# Editing a minibinder against a flavodoxin-like protein

The target is a flavodoxin-like domain-containing protein from Butyrivibrio. Its site is a cluster of loops bordered by helices and strands, with both aromatic and polar surfaces.

Target sequence: MFFKRKKKTLVLYYSQSMGNTKKIAEKISEAKSYDIEPILTIKKYTGSYDDIMTQGKEEVENGYRPELQPLSHDLSKYDRIIIGSPTWWYTISPAVSAFLENNSLAGKTVIPFVTFGGYEGHSLSDLEKACGSAKIINPKSIQFDAENLNKMVISDKELDAWIQSL

Starting binder, 63 residues: MDEKKKKKLIKKAKKYLKKIAKKEGKPKKFSDEEIWEVIEKFMAFSADDFNLKLVAAYIYFNL

The predicted pose of the binder on its target:
Amino acid sequence: MFFKRKKKTLVLYYSQSMGNTKKIAEKISEAKSYDIEPILTIKKYTGSYDDIMTQGKEEVENGYRPELQPLSHDLSKYDRIIIGSPTWWYTISPAVSAFLENNSLAGKTVIPFVTFGGYEGHSLSDLEKACGSAKIINPKSIQFDAENLNKMVISDKELDAWIQSL
Amino acid sequence: MDEKKKKKLIKKAKKYLKKIAKKEGKPKKFSDEEIWEVIEKFMAFSADDFNLKLVAAYIYFNL
Repeated sequence: MFFKRKKKTLVLYYSQSMGNTKKIAEKISEAKSYDIEPILTIKKYTGSYDDIMTQGKEEVENGYRPELQPLSHDLSKYDRIIIGSPTWWYTISPAVSAFLENNSLAGKTVIPFVTFGGYEGHSLSDLEKACGSAKIINPKSIQFDAENLNKMVISDKELDAWIQSL
Repeated sequence: MDEKKKKKLIKKAKKYLKKIAKKEGKPKKFSDEEIWEVIEKFMAFSADDFNLKLVAAYIYFNL
């Protein structure tokens, strides 16, 4: 091979506020110098943690797909997508579901990851399925500690090794 | 979730509930089942963060 064009990667994620999914996505972008963009809903989730938890349950159970703000990055320019979601009621967030229904990743390589506190449920497998015919590599589930805010159950070294493999 | 891990989480939640009750000056009593039902909801939903201090505050002020 005499010239091979370097593959271009975009990090996409949904995270509620300063959530753990955002922190993982930012760490990947900083370590790898990848472009990054949040998936943003038109209507924001507001209120207490309980209000958001209750609304999230209704949305997951009803298959609701929130309206999304358009991306600023042009997906057609990226060969690889890293996409992250928190775990909402045993599955991926409605925002990430909406994104993948409206934006085909066919022909791309996708690295899916999910964050969770107690129960992952089916969130990673649902994310992989929602990516359709895309080639899935290096999927990751990242558990955060139930007792310490924003602390991962896995070590920094394990996370860094996964990021380096990307 | 094995029963040993479940009992540990309930015990820790009770510890935080006692601290809140002392600060508020109002003792409240919750069954292990009531505590576990709330823990389980919060374990299924990871908006941004989950920890037993938040769970205990939810139980104390909302149940």

The binder meets this site mainly through its second helix and the following loop. All structures and outcomes here are computed rather than measured. Each candidate is made from, and compared with, the best design so far, called the parent.

## K8R + E40D

Q: Is K8R + E40D predicted to weaken binding?

A: No, predicted binding strengthens, and this becomes the parent. In the binder's first helix, Arg8 forms a salt bridge with target Glu147, which lysine only grazed. In the second, the shorter Asp40 keeps its packing against target Tyr119 and adds a hydrogen bond. Either edit could explain the gain.

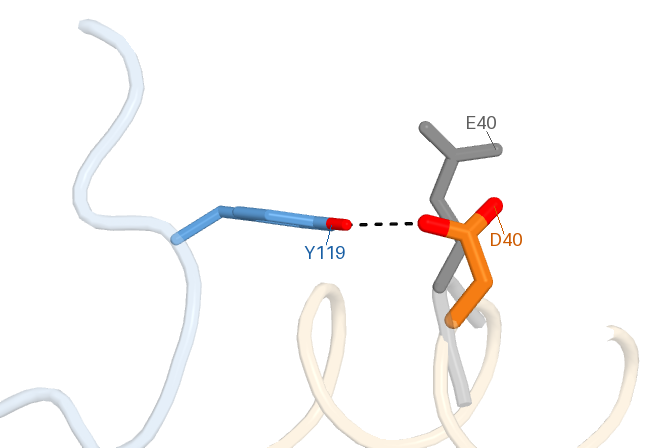
E40D beside target Tyr119, with the old side chain gray, the new one orange and target residues blue. Dashes in these pictures mark polar contacts in a single prediction; some don't hold up in repeat predictions, and the text doesn't count them.

## F42L + D48T

Q: Would one expect F42L + D48T to bind less well than the parent?

A: Yes, weaker binding is expected. Leu42 still rests against target Tyr49 and Met53. In the binder's loop, however, Asp48 hydrogen-bonds to target Ser15, Thr21 and nearby backbone, whereas Thr48 merely touches target Tyr49. Losing a carboxylate suited to this cluster of donors is the likelier cause.

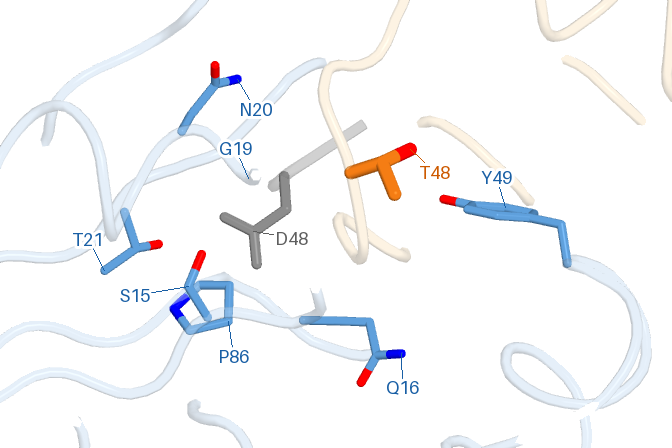
D48T with target Ser15, Asn20, Thr21 and Tyr49.

## P27T + A47G

Q: Does P27T + A47G improve predicted affinity?

A: No, it is about equal, so the parent stays. Binder loop position 27 makes no lasting contact either way. Gly47 trades alanine's packing on target Pro86 and Thr115, and a bond to Asn20, for backbone hydrogen bonds to Thr87 and Thr115, perhaps an even exchange.

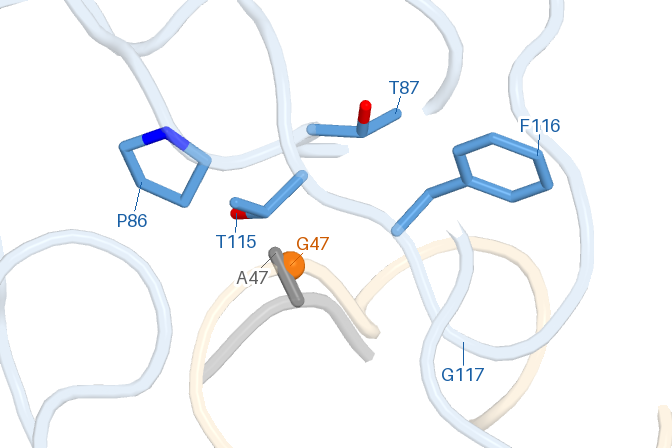
A47G near target Pro86, Thr87 and Thr115.

## M43Q + D48Y

Q: Does M43Q + D48Y weaken modelled binding?

A: Yes, it does. No reliable pose emerges, leaving only the parent's contacts as clues. There, second-helix Met43 lies against target Gly118 and Tyr119. Glutamine may suit that surface poorly, and a bulky, neutral tyrosine is unlikely to reproduce binder Asp48's hydrogen bonds.

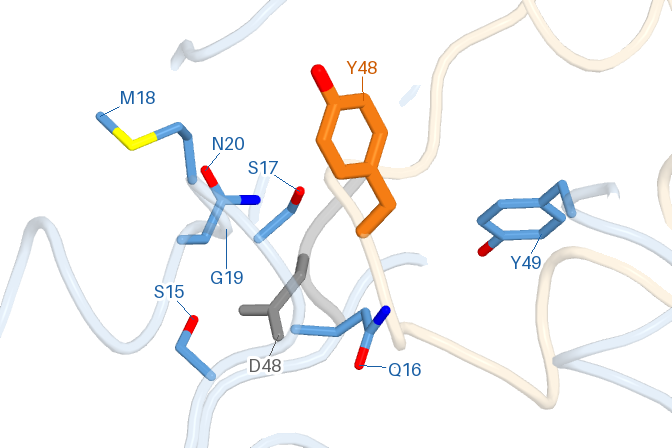
D48Y with target Ser15 through Asn20.

## R8A + F45Y

Q: Should we anticipate weaker binding from R8A + F45Y?

A: No, comparable binding is anticipated, and the parent stays. Ala8 gives up the salt bridge to target Glu147, though binder Tyr16 gains a possibly compensating hydrogen bond there. Ending the second helix, Tyr45 occupies the same hydrophobic patch as phenylalanine: target Tyr49, Ile52, Met53, Trp88 and Trp89.

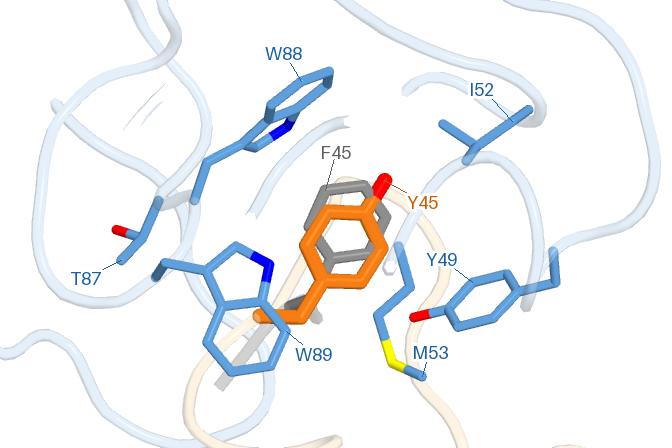
F45Y among target Tyr49, Ile52, Met53, Trp88 and Trp89.

## F45I + D48Y

Q: Does F45I + D48Y give better computed affinity?

A: No, it is far poorer, and the binder cannot be placed with confidence. Isoleucine removes the ring from the hydrophobic patch while tyrosine replaces the hydrogen-bonding carboxylate, so two anchors are probably disturbed together.

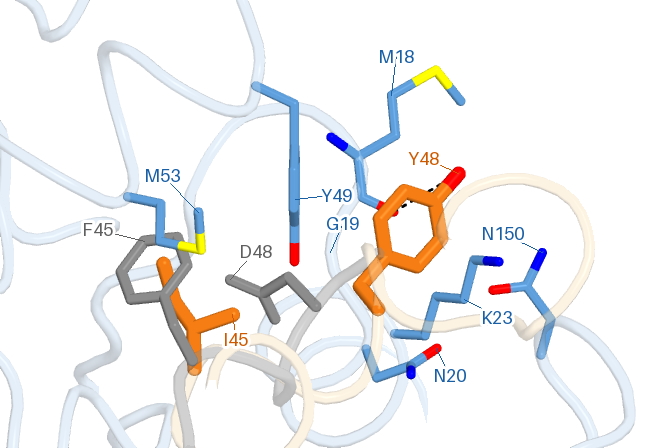
F45I and D48Y with target Gly19, Asn20, Tyr49 and Met53.

## M43G + N51W

Q: Is M43G + N51W predicted to weaken binding?

A: Yes, it is, and the pose is uncertain. Glycine removes the side chain covering target Gly118 and Tyr119 and may loosen the helix. Tryptophan may be too large where the binder's loop residue Asn51 meets target Leu149.

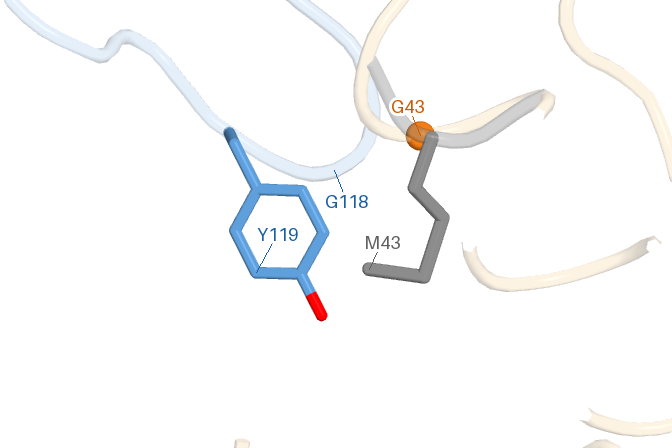
M43G beside target Gly118 and Tyr119.

## D40H + K41M

Q: Would one expect D40H + K41M to bind less well?

A: Yes, weaker binding is expected, with no dependable pose. In the parent, Asp40 hydrogen-bonds to target Tyr119, and its neighbor Lys41 pairs with target Asp50. Methionine cannot form that salt bridge, although either edit may be responsible.

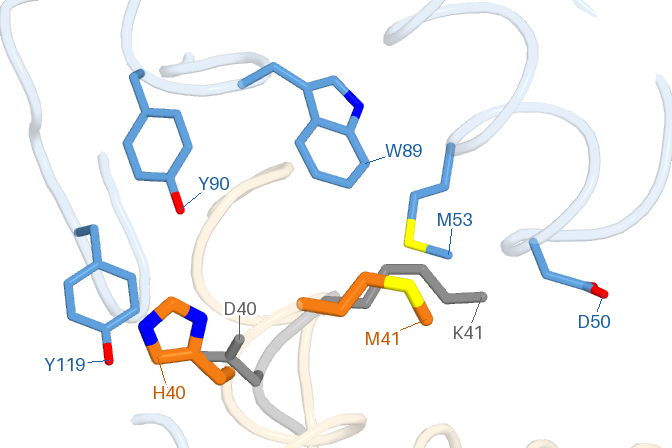
D40H and K41M with target Asp50, Met53, Trp89 and Tyr119.

## L9H + A44K

Q: Does L9H + A44K improve predicted affinity?

A: Yes, and both edits carry forward. In the first helix, His9 adds a hydrogen bond to target Glu147 that leucine's side chain cannot make. In the second, Lys44 keeps alanine's contacts with target Trp89 and Tyr90 and also reaches Tyr119. Its long side chain plausibly suits these aromatic rings.

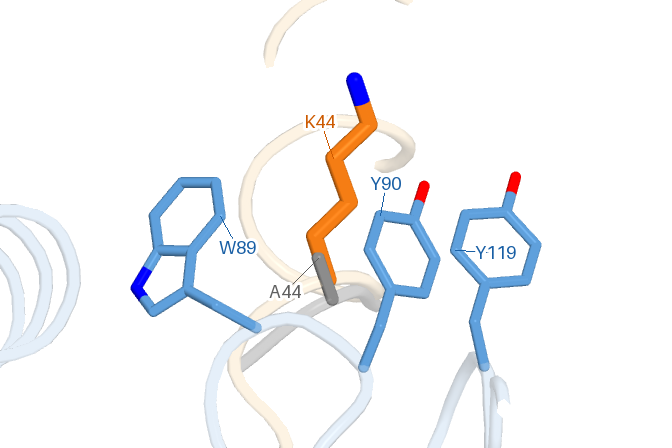
A44K among target Trp89, Tyr90 and Tyr119.

## S46Q + F50V

Q: Does S46Q + F50V weaken modelled binding?

A: Yes, greatly, and no trustworthy pose remains. In the parent's loop, Ser46 sits against target Thr87 and Phe116 and bonds to the Gly118 backbone, while binder Phe50 spans target Tyr49, Gly117, Gly118 and Ala146. Glutamine may crowd the first spot and valine underfill the second.

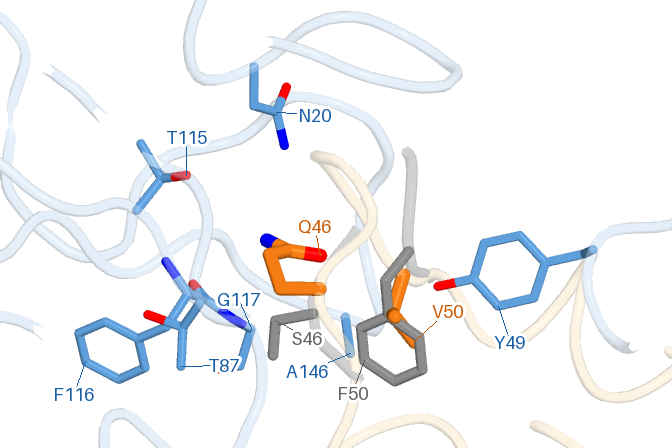
S46Q and F50V with target Tyr49, Thr87, Phe116 and Ala146.

## K12Q + Y16R

Q: Should we anticipate weaker binding from K12Q + Y16R?

A: Yes, a decline is anticipated. In the first helix, Gln12 still touches target Glu147 but loses lysine's hydrogen bond to its backbone. Arg16, like tyrosine, only skims that residue. These small contact changes do not clearly explain the result.

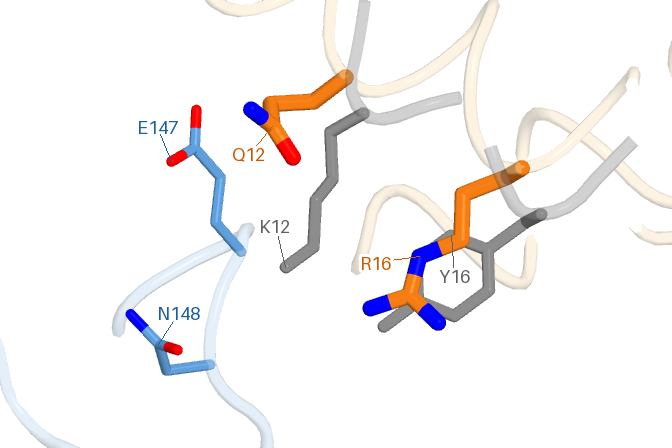
K12Q and Y16R near target Glu147 and Asn148.

## K19E + A47G

Q: Does K19E + A47G give better computed affinity?

A: Yes, making this the new parent. Gly47 exchanges alanine's contact with target Tyr49 for a backbone hydrogen bond to Thr87, perhaps helped by glycine's flexibility. First-helix position 19 has no stable contact before or after. Since A47G brought no gain alongside P27T in an earlier parent, glycine alone cannot take the credit.

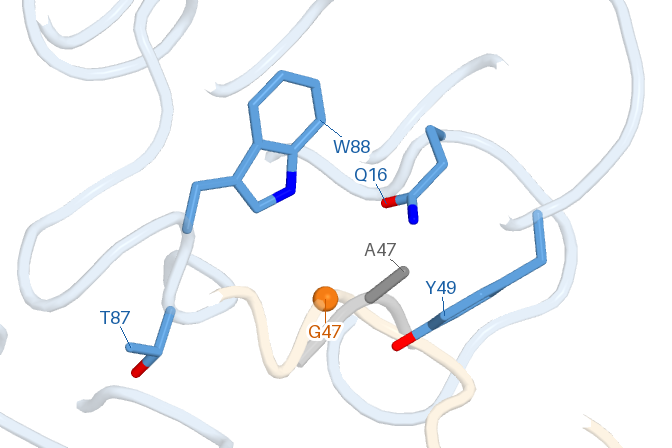
A47G with target Gln16, Tyr49, Thr87 and Trp88.

## D40Y + G47L

Q: Is D40Y + G47L predicted to weaken binding?

A: Yes, by a wide margin, and the pose is unresolved. Leucine probably lacks room where the binder's backbone approaches target Thr87. Tyrosine also replaces the compact aspartate bonded to target Tyr119.

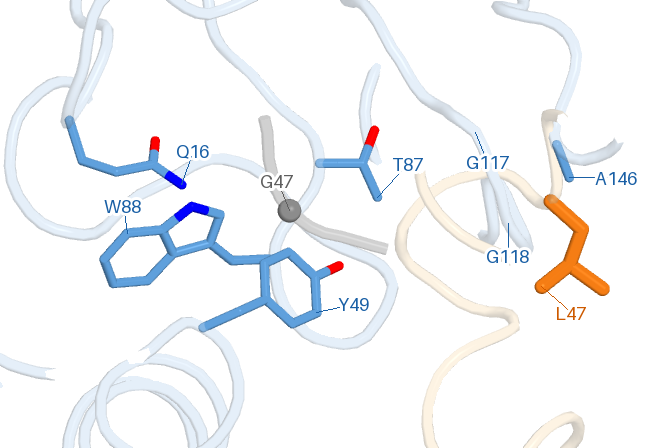
G47L laid onto the parent's pose, near target Tyr49, Thr87 and Trp88.

## D40R + F45L

Q: Would one expect D40R + F45L to bind less well?

A: Yes, much weaker binding is expected, with no convincing pose. Arginine reverses the charge beside target Tyr119, and leucine may fill the patch around target Trp88 and Trp89 less fully than an aromatic ring.

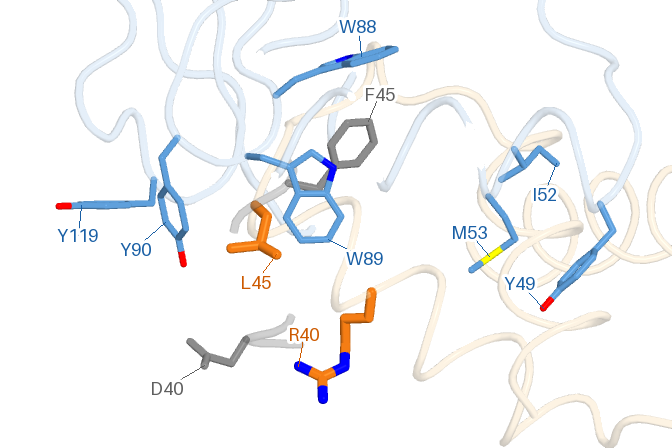
D40R and F45L with target Tyr49, Trp88, Trp89 and Tyr119.

## H9F + N51S

Q: Does H9F + N51S improve predicted affinity?

A: No, it is poorer. Phe9 lies against target Ala146 and Glu147 but lacks histidine's hydrogen bond, and the shorter Ser51 scarcely reaches target Leu149. Either loss could matter.

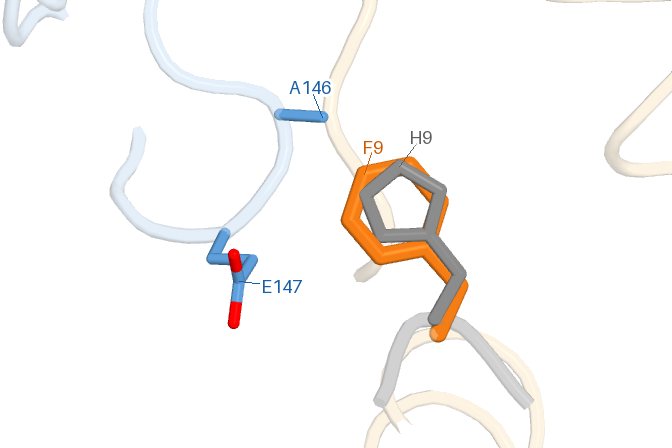
H9F beside target Ala146 and Glu147.

## R8P + D40S

Q: Does R8P + D40S weaken modelled binding?

A: Yes, severely. Pro8 loses the salt bridge to target Glu147, and Ser40 the hydrogen bond to target Tyr119. Because the R8A candidate tolerated losing that bridge, proline's disruption of the helix or the loss of binder Asp40 seems a better explanation.

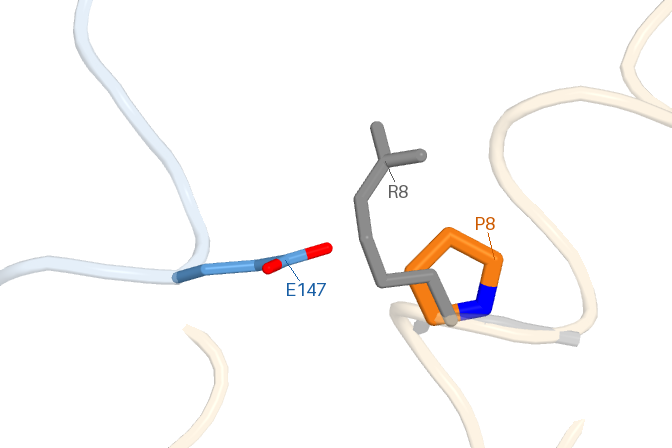
R8P beside target Glu147.

## K12Y + L54I

Q: Should we anticipate weaker binding from K12Y + L54I?

A: No, better binding is anticipated, and both edits are kept. Tyr12 rests on target Glu147 without lysine's hydrogen bond, so that bond appears dispensable. In the third helix, Ile54 meets target Tyr49 as leucine did. A closer shape match is possible, but the contacts leave the gain unexplained.

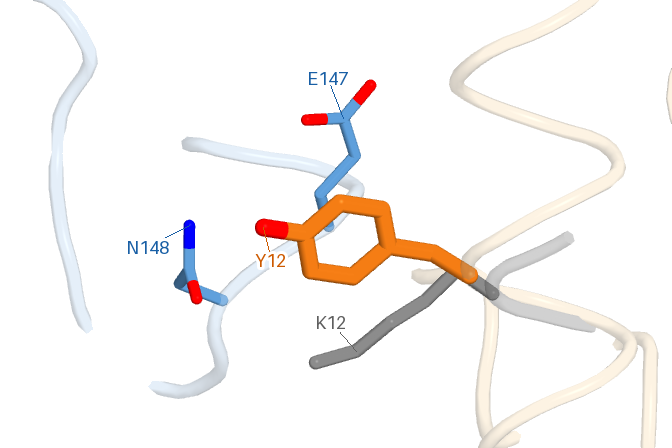
K12Y near target Glu147 and Asn148.

## What this target wants

That last candidate is the best overall, predicted to bind far better than the start. It carries K8R + L9H + K12Y + K19E + E40D + A44K + A47G + L54I.

Final sequence: MDEKKKKRHIKYAKKYLKEIAKKEGKPKKFSDEEIWEVIDKFMKFSGDDFNLKIVAAYIYFNL

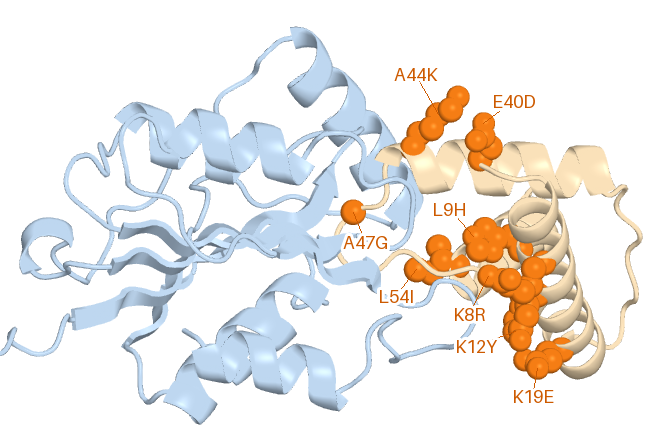
The final complex, with the target pale blue, the binder pale orange and side chains that differ from the start as orange spheres.

Edits came in pairs, so preferences at single positions are inferences. The predictions favor an interface carried by binder positions 40 to 51. In the helix, that means an aromatic ring at 45 for the target's hydrophobic patch, and Asp40, Met43 and Lys44 around target Tyr119. In the loop, it means small residues at 46 and 47, Asp48 for the donors around target Ser15 and Thr21, and Phe50 and Asn51 for packing. From the first helix, Arg8, His9 and Tyr12 offer target Glu147 charge, a hydrogen bond and a broad surface.

The predictions disfavor candidates that replace binder Asp40 or Asp48, add bulk at 46 or 47, swap the ring at 45 for an aliphatic side chain, or put proline in the first helix.